# Swap by swap: an antibody Fv against a DUF943 family protein

The target was a DUF943 family protein from Enterobacterales: MLVIFVSAVWWLSKPTEIIAAHGKSILLVKHFPYFKSQKIAWWEANKDMLKEKYGLPVTDEEGFYTVYILDYGDGYRVNRGTDEDADLLCFDDMKSKANCIEKEPLFRISHSRNIPLSYE

The starting Fv, numbered sequentially along each chain: VH: EVQLQQSGAELVKAGASVKLSCPASGLSITRENFHWVKQRPEQGLEWIGRIDTLVLQPKFDPKFQGKATITADTSSNTAYLQLSSLTSEDTAVYYCARPRRRGLDYWGQGTTLTVSS VL: DIQMTQSSSSFSVSLGDRVTITCKATEDIDNNLAWYQQKPGSAPRLLISGASTLQTGVPSRFSGSGSGKDYTLSITSLQTEDVATYYCQQHKKYPVTFGGGTKLEIK

Folding the sequences together gives this model.
Amino acid sequence: MLVIFVSAVWWLSKPTEIIAAHGKSILLVKHFPYFKSQKIAWWEANKDMLKEKYGLPVTDEEGFYTVYILDYGDGYRVNRGTDEDADLLCFDDMKSKANCIEKEPLFRISHSRNIPLSYE
Amino acid sequence: EVQLQQSGAELVKAGASVKLSCPASGLSITRENFHWVKQRPEQGLEWIGRIDTLVLQPKFDPKFQGKATITADTSSNTAYLQLSSLTSEDTAVYYCARPRRRGLDYWGQGTTLTVSS
Amino acid sequence: DIQMTQSSSSFSVSLGDRVTITCKATEDIDNNLAWYQQKPGSAPRLLISGASTLQTGVPSRFSGSGSGKDYTLSITSLQTEDVATYYCQQHKKYPVTFGGGTKLEIK
């Protein structure tokens, strides 16, 4: 019982690591919080740093933005073709051929002037 | 069984816009790639672009930048193609298609668009 | 952009013929090539993916081969239902591009 509890606390307390930002809307992370309230708290605590350091998010002319937080997982790998495999997301802003990750969504933040802030 | 049931034929005046729909059934579109393909009368297949529904971001053939808008609505399980500033060159059949095994193996029946002067 | 060229726009064929349709890319596409069959009034049907992988439900008289820039669709012993237009398509790089098509017609 105690060893299981300590292991669970240790695993849940790992700090979120930002691996990369892609484009104006995509953030790759490790150790993202499990619970939605923790995900929201992380975003609120880090959003100013993300804007300053990564230029994320960028608002369109309608005042709308979306941020996609994805799991880095096993890392970048090569896609042999375009997107015939619906399981990979590939990034054109990389020079390496290993420029794709598996699609593992963790969180989505959306906002506009006409729509309340949304977390998913 | 996966089906892509495209909207019906459209007759639209030059200069207007049109939005073609591709409702999907038999799958949730939350992690899909939907492609749009144009075929003018007695002509070949022309790729317009696709949308990755995970991030709702499209890619286009440069020829369709500014002409075409590709969107999806996961709540209605539908992909969309909007064409603006219609001309006679836009008269065609428009297909939506989805890749599964390194190719476009699910196709809608096509929507015929006719642009009148 | 990668251009795809099919050498013939049409063939006049007879039932039972062996038919070979070729497709050439302007750069190496590493077997990222698909073949489609289209009959009038219908959407294209995927026949071959990965240059050589026959799709489920496609008759074994169809085969695909090739590598690099040069690819071939073969039909052994042509049947009536094989009369159609055939397109190659590369999916190595965006934008995705199709060949111009090859129409088979009965003599």

All structures here were modelled, and every verdict on binding is a prediction drawn from them, not a measurement.

## 1. VH R31Q, R50I and L56I

In the starting design, which served as the first reference, VH Arg31 hydrogen-bonded to the backbone of target Lys103. VH Arg50 formed a salt bridge with target Asp83, and VH Leu56 brushed target Tyr68 and Arg108.

Adding these swaps was predicted to make binding far weaker, so they were dropped. The variant could not be placed reliably on the target. Isoleucine cannot replace a salt bridge and glutamine lacks arginine's charge, so either arginine could have been the costly loss.

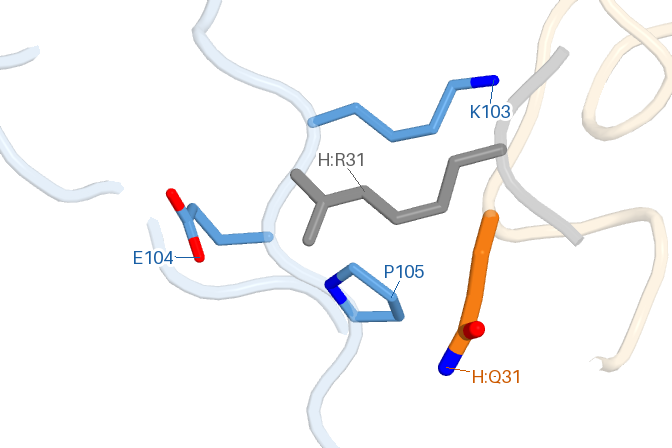
VH R31Q beside target Lys103, Glu104 and Pro105, with the old side chain gray, the new one orange and target residues blue. The close-ups each come from a single predicted structure, whose polar contacts are dashed; the discussion ignores those that don't recur across predictions.

## 2. VH D52E and R100D, VL Y94W

VH Asp52 paired with target Lys103, while VH Arg100 only grazed target Glu84. VL Tyr94 rested against target Thr82 and hydrogen-bonded to Asp83.

Next to the reference, this variant was predicted to bind better, and it became the new reference. VH Glu52 kept the salt bridge, and its longer side chain also lay against target Leu89 and Lys103. VL Trp94 gave up the hydrogen bond but covered both Thr82 and Asp83. VH Asp100 made no lasting contact. Extra packing plausibly helped, though no single swap could be credited.

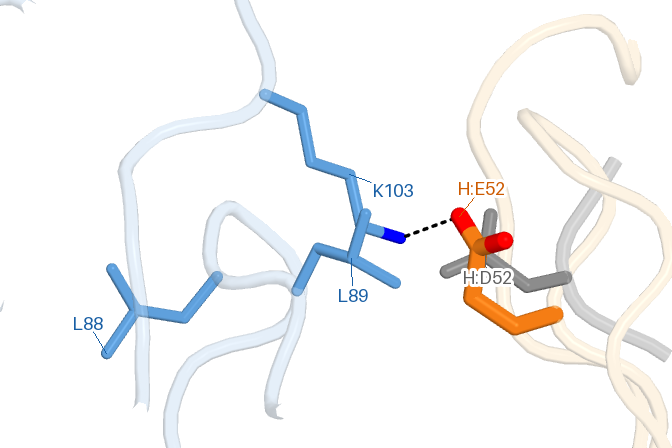
VH D52E with target Leu88, Leu89 and Lys103.

## 3. VH L54M and L104G, VL H91Y

VH Leu54 sat against target Leu70, Lys103 and Pro105, whereas VH Leu104 had no regular partner on the target. VL His91 made backbone-mediated hydrogen bonds with target Thr82 and leaned on Glu84.

With these swaps in place, predicted binding was stronger than for the reference, and all three were carried forward. VH Met54 kept leucine's partners and also reached target Leu89, perhaps because its flexible, unbranched chain fitted this largely hydrophobic patch. VL Tyr91 preserved the histidine's contacts, and VH Gly104 stayed out of the interface.

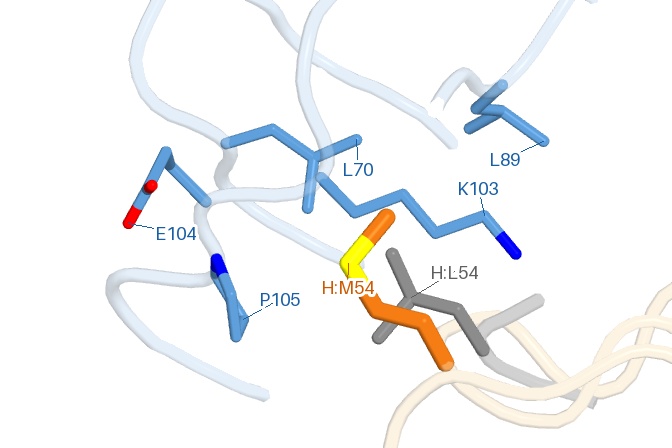
VH L54M with target Leu70, Leu89, Lys103, Glu104 and Pro105.

## 4. VH N33F and L56Y, VL V96A

These residues made only glancing contacts: VH Asn33 with target Ala86 and Lys103, VH Leu56 with Tyr68 and Arg108, and VL Val96 with Thr82.

The model expected this variant to bind far more weakly than the reference, which stayed. No dependable complex emerged, leaving the cause open. A phenyl ring at VH 33 may have been a poor fit among charged target residues; light contact need not mean spare room.

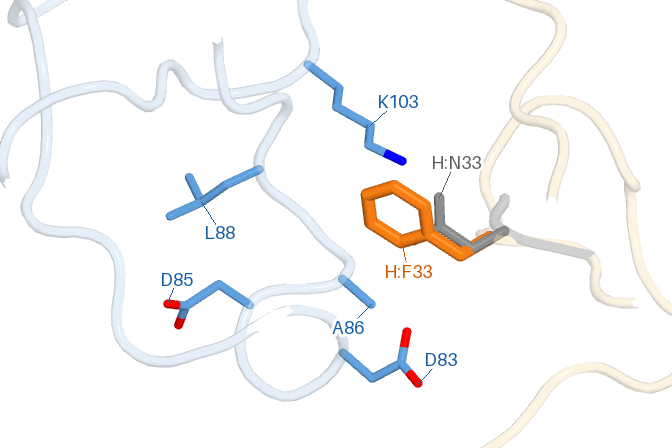
VH N33F with target Asp83, Asp85, Ala86, Leu88 and Lys103, the variant laid onto the earlier design's pose.

## 5. VH N33S, H35N and V55I

VH Asn33 skimmed target Ala86 and Lys103, and VH His35 hydrogen-bonded to Asp83. VH Val55 nestled among target Ile26, Tyr68, Leu70 and Leu89.

Predicted binding suffered, and the swaps were discarded. VH Ser33 only grazed Lys103, and the shorter VH Asn35 lost the bond to Asp83. VH Ile55 gained a backbone hydrogen bond to Tyr68 but no longer packed against Leu70, while VH Glu52 lost its packing against Lys103. These small losses probably added up.

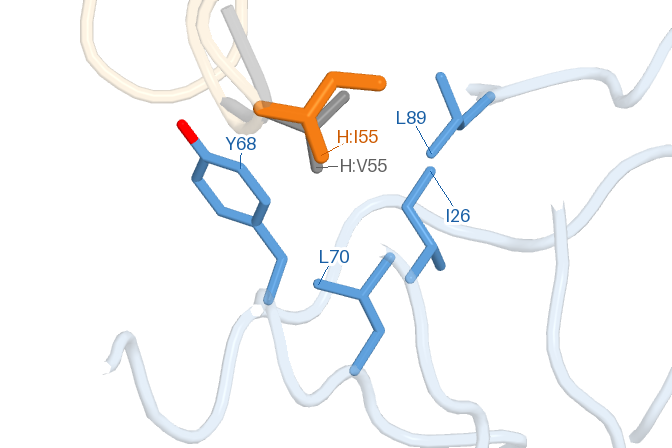
VH V55I with target Ile26, Tyr68, Leu70 and Leu89.

## 6. VH K59R, VL Y91R and K92R

VH Lys59 formed a salt bridge with target Asp92. VL Tyr91 held target Thr82 through backbone-mediated hydrogen bonds and lay against Glu84, while VL Lys92 brushed Gly81 and Thr82.

The prediction classed this variant as strongly affinity-reducing, so the reference stood. VH Arg59 retained its salt bridge, and VH Arg101 found one with target Asp87. However, VL Arg91 kept only a faint contact with Gly81, and VL Arg92 sat near the similarly positive target Lys97. Repulsion and the lost hold on Thr82 likely outweighed the gains.

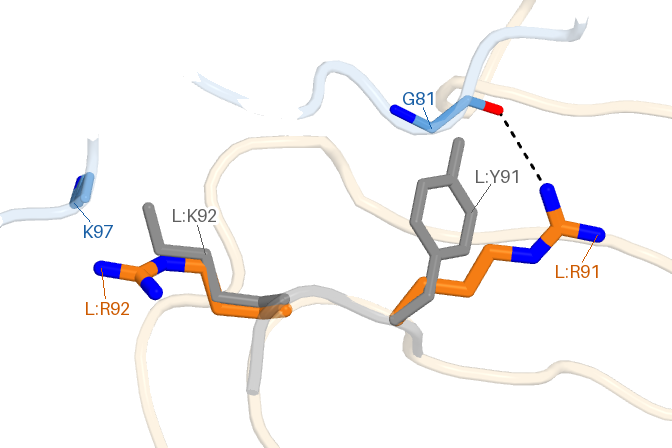
VL Y91R and K92R with target Gly81 and Lys97, the old binder laid onto the new pose.

## 7. VH E32Y, M54F and V55F

VH Glu32 lightly contacted target Lys103. VH Met54 and Val55 together covered the patch formed by target Ile26, Tyr68, Leu70, Leu89, Lys103 and Pro105.

Adding these aromatic residues was predicted to weaken binding greatly, and none was kept. The model found no convincing arrangement for the complex. Adjacent phenylalanines may have crowded a surface that accommodated slimmer side chains, although VH Tyr32 could also have contributed.

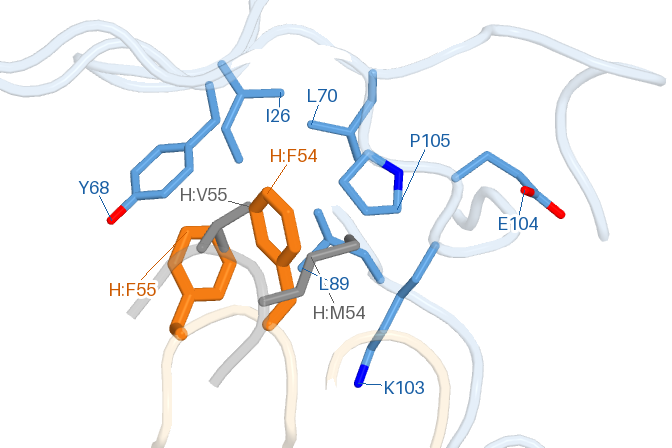
VH M54F and V55F with target Ile26, Tyr68, Leu70, Leu89, Lys103, Glu104 and Pro105.

## 8. VH P58T

VH Pro58, in CDR-H2, had no consistent contact with the target.

Compared with the reference, the variant bound better in the model and took its place. VH Thr58 did not engage the target either. Elsewhere, VH Asn33 gained a hydrogen bond to target Lys103, and VH Arg102 settled against target Asp85. Removing proline's backbone constraint may have let the binder seat differently, but local contacts did not explain the gain.

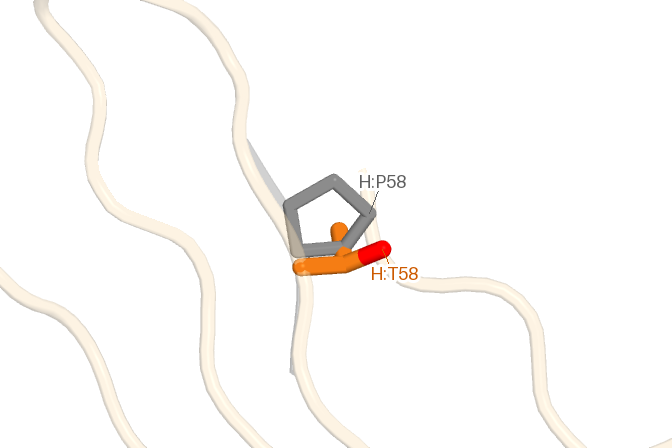
VH P58T, with no target residue close enough to be drawn.

## 9. VH K59I and R102N, VL W94Q

VH Lys59 and Arg102 formed salt bridges with target Asp92 and Asp85, respectively. VL Trp94 lay across target Thr82 and Asp83.

With these swaps in place, predicted binding was much weaker, and they were rejected. VH Ile59 and VL Gln94 lost steady contact, while VH Asn102 rested against Asp83 instead. VH Arg31 lost its salt bridge to target Glu104, and VH Asn33 let go of Asp83 and Lys103. A new hydrogen bond from VH Gln57 to the backbone of target Cys90 was apparently poor compensation for the missing charge pairs and aromatic surface.

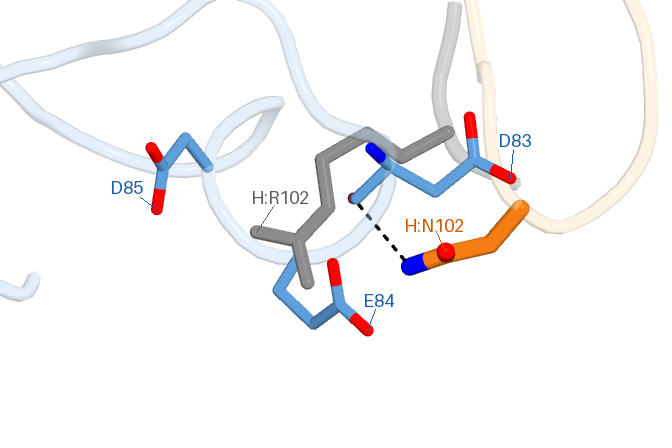
VH R102N with target Asp83, Glu84 and Asp85.

## 10. VH L56G

VH Leu56 made only marginal contact with target Tyr68.

The variant was expected to bind about as tightly as the reference, which was retained. VH Gly56 still grazed Tyr68, and VH Asn33 picked up a hydrogen bond to target Asp83. The leucine side chain seemed to contribute little.

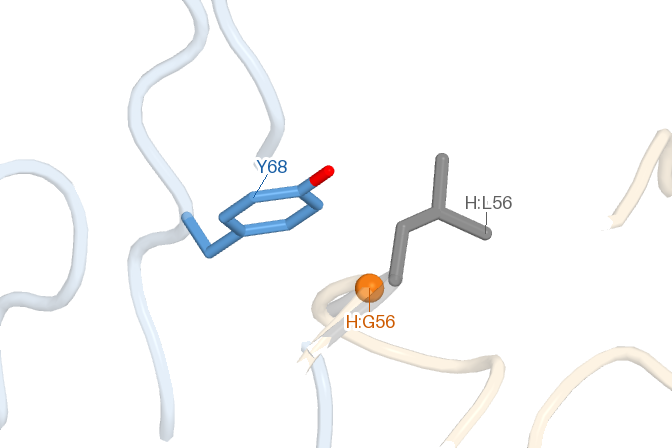
VH L56G with target Tyr68.

## 11. VH N33R and D100L, VL N32D

VH Asn33 now lay against target Asp83 and hydrogen-bonded to Lys103. VH Asp100 touched target Ala86, close to the negative Asp85. VL Asn32 skimmed target Arg80, Gly81 and Glu84.

Binding suffered in the prediction, and the reference held. VH Arg33 formed a salt bridge with Asp83 and hydrogen bonds to the backbones of target Thr82 and Leu88, but approached the positive Lys103. VL Asp32 similarly paired with Arg80 while nearing the negative Glu84. VH Leu100 merely brushed Ala86. VH Arg101 bridged to Asp83 but lost its backbone bond to Glu84, and VH Arg50 lost Asp83. On this mixed-charge surface, the new charges seemed to bring repulsion and displace existing partners.

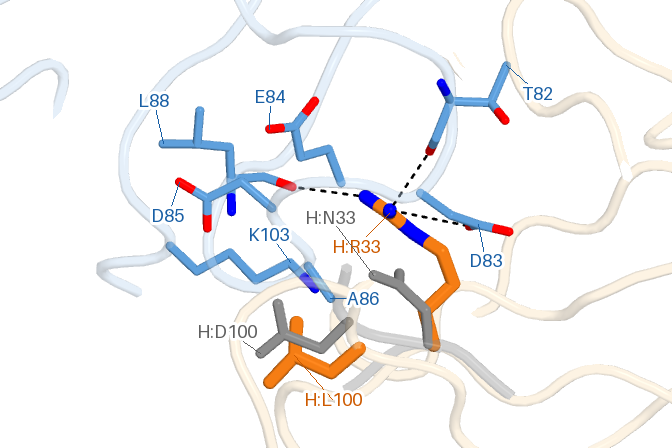
VH N33R and D100L with target Thr82, Asp83, Glu84, Asp85, Ala86, Leu88 and Lys103.

## 12. VL W94Y

This swap restored the starting residue where VL Trp94 covered target Thr82 and Asp83.

It was classed as affinity-reducing in the model, so tryptophan stayed. VL Tyr94 only grazed target Asp85. VH Asn33 and Arg50 lost their hold on Asp83, and VH Arg102 its packing against Asp85. As a lone swap, it suggested that the larger ring helped position this target loop for VH as well.

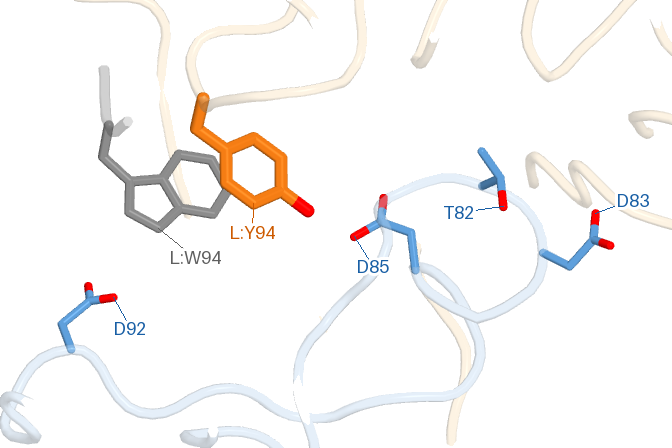
VL W94Y with target Thr82, Asp83, Asp85 and Asp92.

## 13. VH R31N, M54L and P99W

VH Arg31 hydrogen-bonded to the backbone of target Lys103, lay along Lys103 and Pro105, and paired with Glu104. VH Met54 contacted target Leu70, Leu89, Lys103 and Pro105, while VH Pro99 brushed Asp83 and Ala86.

Adding these swaps was predicted to make binding far weaker, and they were set aside. No trustworthy complex could be modelled. Leucine had been tolerated at VH 54 earlier, so the lost arginine and the bulky tryptophan were likelier causes.

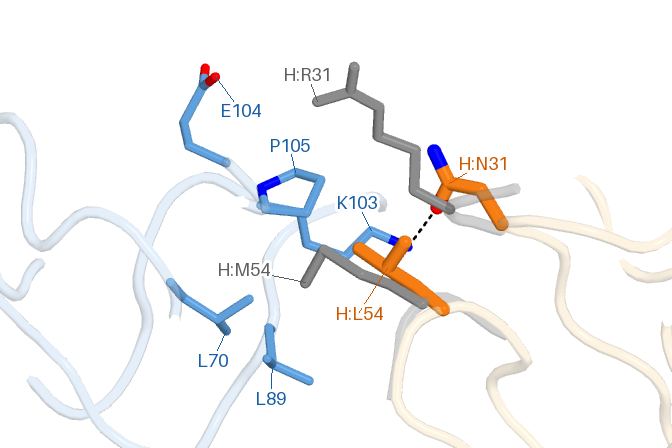
VH M54L and R31N with target Leu70, Leu89, Lys103, Glu104 and Pro105.

## 14. VH R102H

VH Arg102 rested against target Asp85 and formed a salt bridge with it.

Next to the reference, the variant was predicted to bind about equally well and was not adopted. VH His102 instead packed against and hydrogen-bonded to target Glu84. Engaging the neighbouring acid apparently made up for the lost salt bridge.

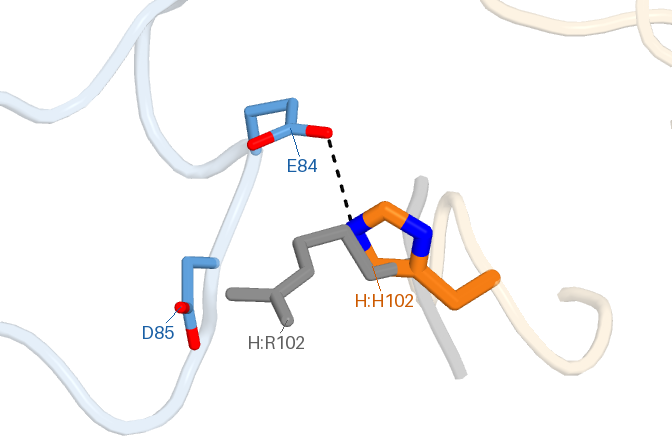
VH R102H with target Glu84 and Asp85.

## What the target wants

The best design was variant 8, predicted to bind far better than the start, with a confidently modelled interface. It carried VH D52E, L54M, P58T, R100D and L104G, plus VL H91Y and Y94W.

Its sequence: VH: EVQLQQSGAELVKAGASVKLSCPASGLSITRENFHWVKQRPEQGLEWIGRIETMVLQTKFDPKFQGKATITADTSSNTAYLQLSSLTSEDTAVYYCARPDRRGGDYWGQGTTLTVSS VL: DIQMTQSSSSFSVSLGDRVTITCKATEDIDNNLAWYQQKPGSAPRLLISGASTLQTGVPSRFSGSGSGKDYTLSITSLQTEDVATYYCQQYKKWPVTFGGGTKLEIK

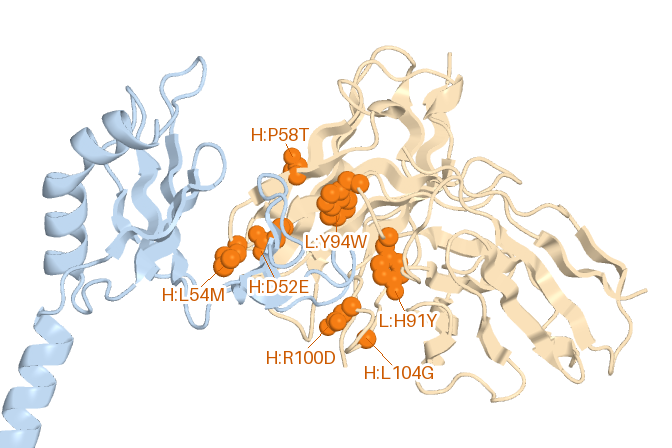
The whole final complex, target pale blue and binder pale orange, with side chains that differ from the start as orange spheres.

The predictions favor surrounding the target's acidic loop, Thr82 to Asp85, with polar and aromatic partners. VH Asn33, His35 and Arg50 met Asp83, VH Arg101 held Glu84, and either arginine or histidine served at VH 102. VL Tyr91 anchored Thr82, and tryptophan beat tyrosine at VL 94.

Around target Ile26, Tyr68, Leu70 and Leu89, they favor modest hydrophobic side chains, VH Met54 and Val55. Complementary charges completed the interface: VH Glu52 for target Lys103, VH Arg31 for Glu104 and VH Lys59 for Asp92. Away from the contacts, threonine was preferred to proline at VH 58, and the leucine at VH 56 was dispensable.

The warnings came mostly from combined swaps and are therefore less certain. The predictions argue against removing VH Arg31 or Arg50, putting bulky rings at VH 33, 54, 55 or 99, and placing charges beside like charges on the target, even when they gain a salt bridge.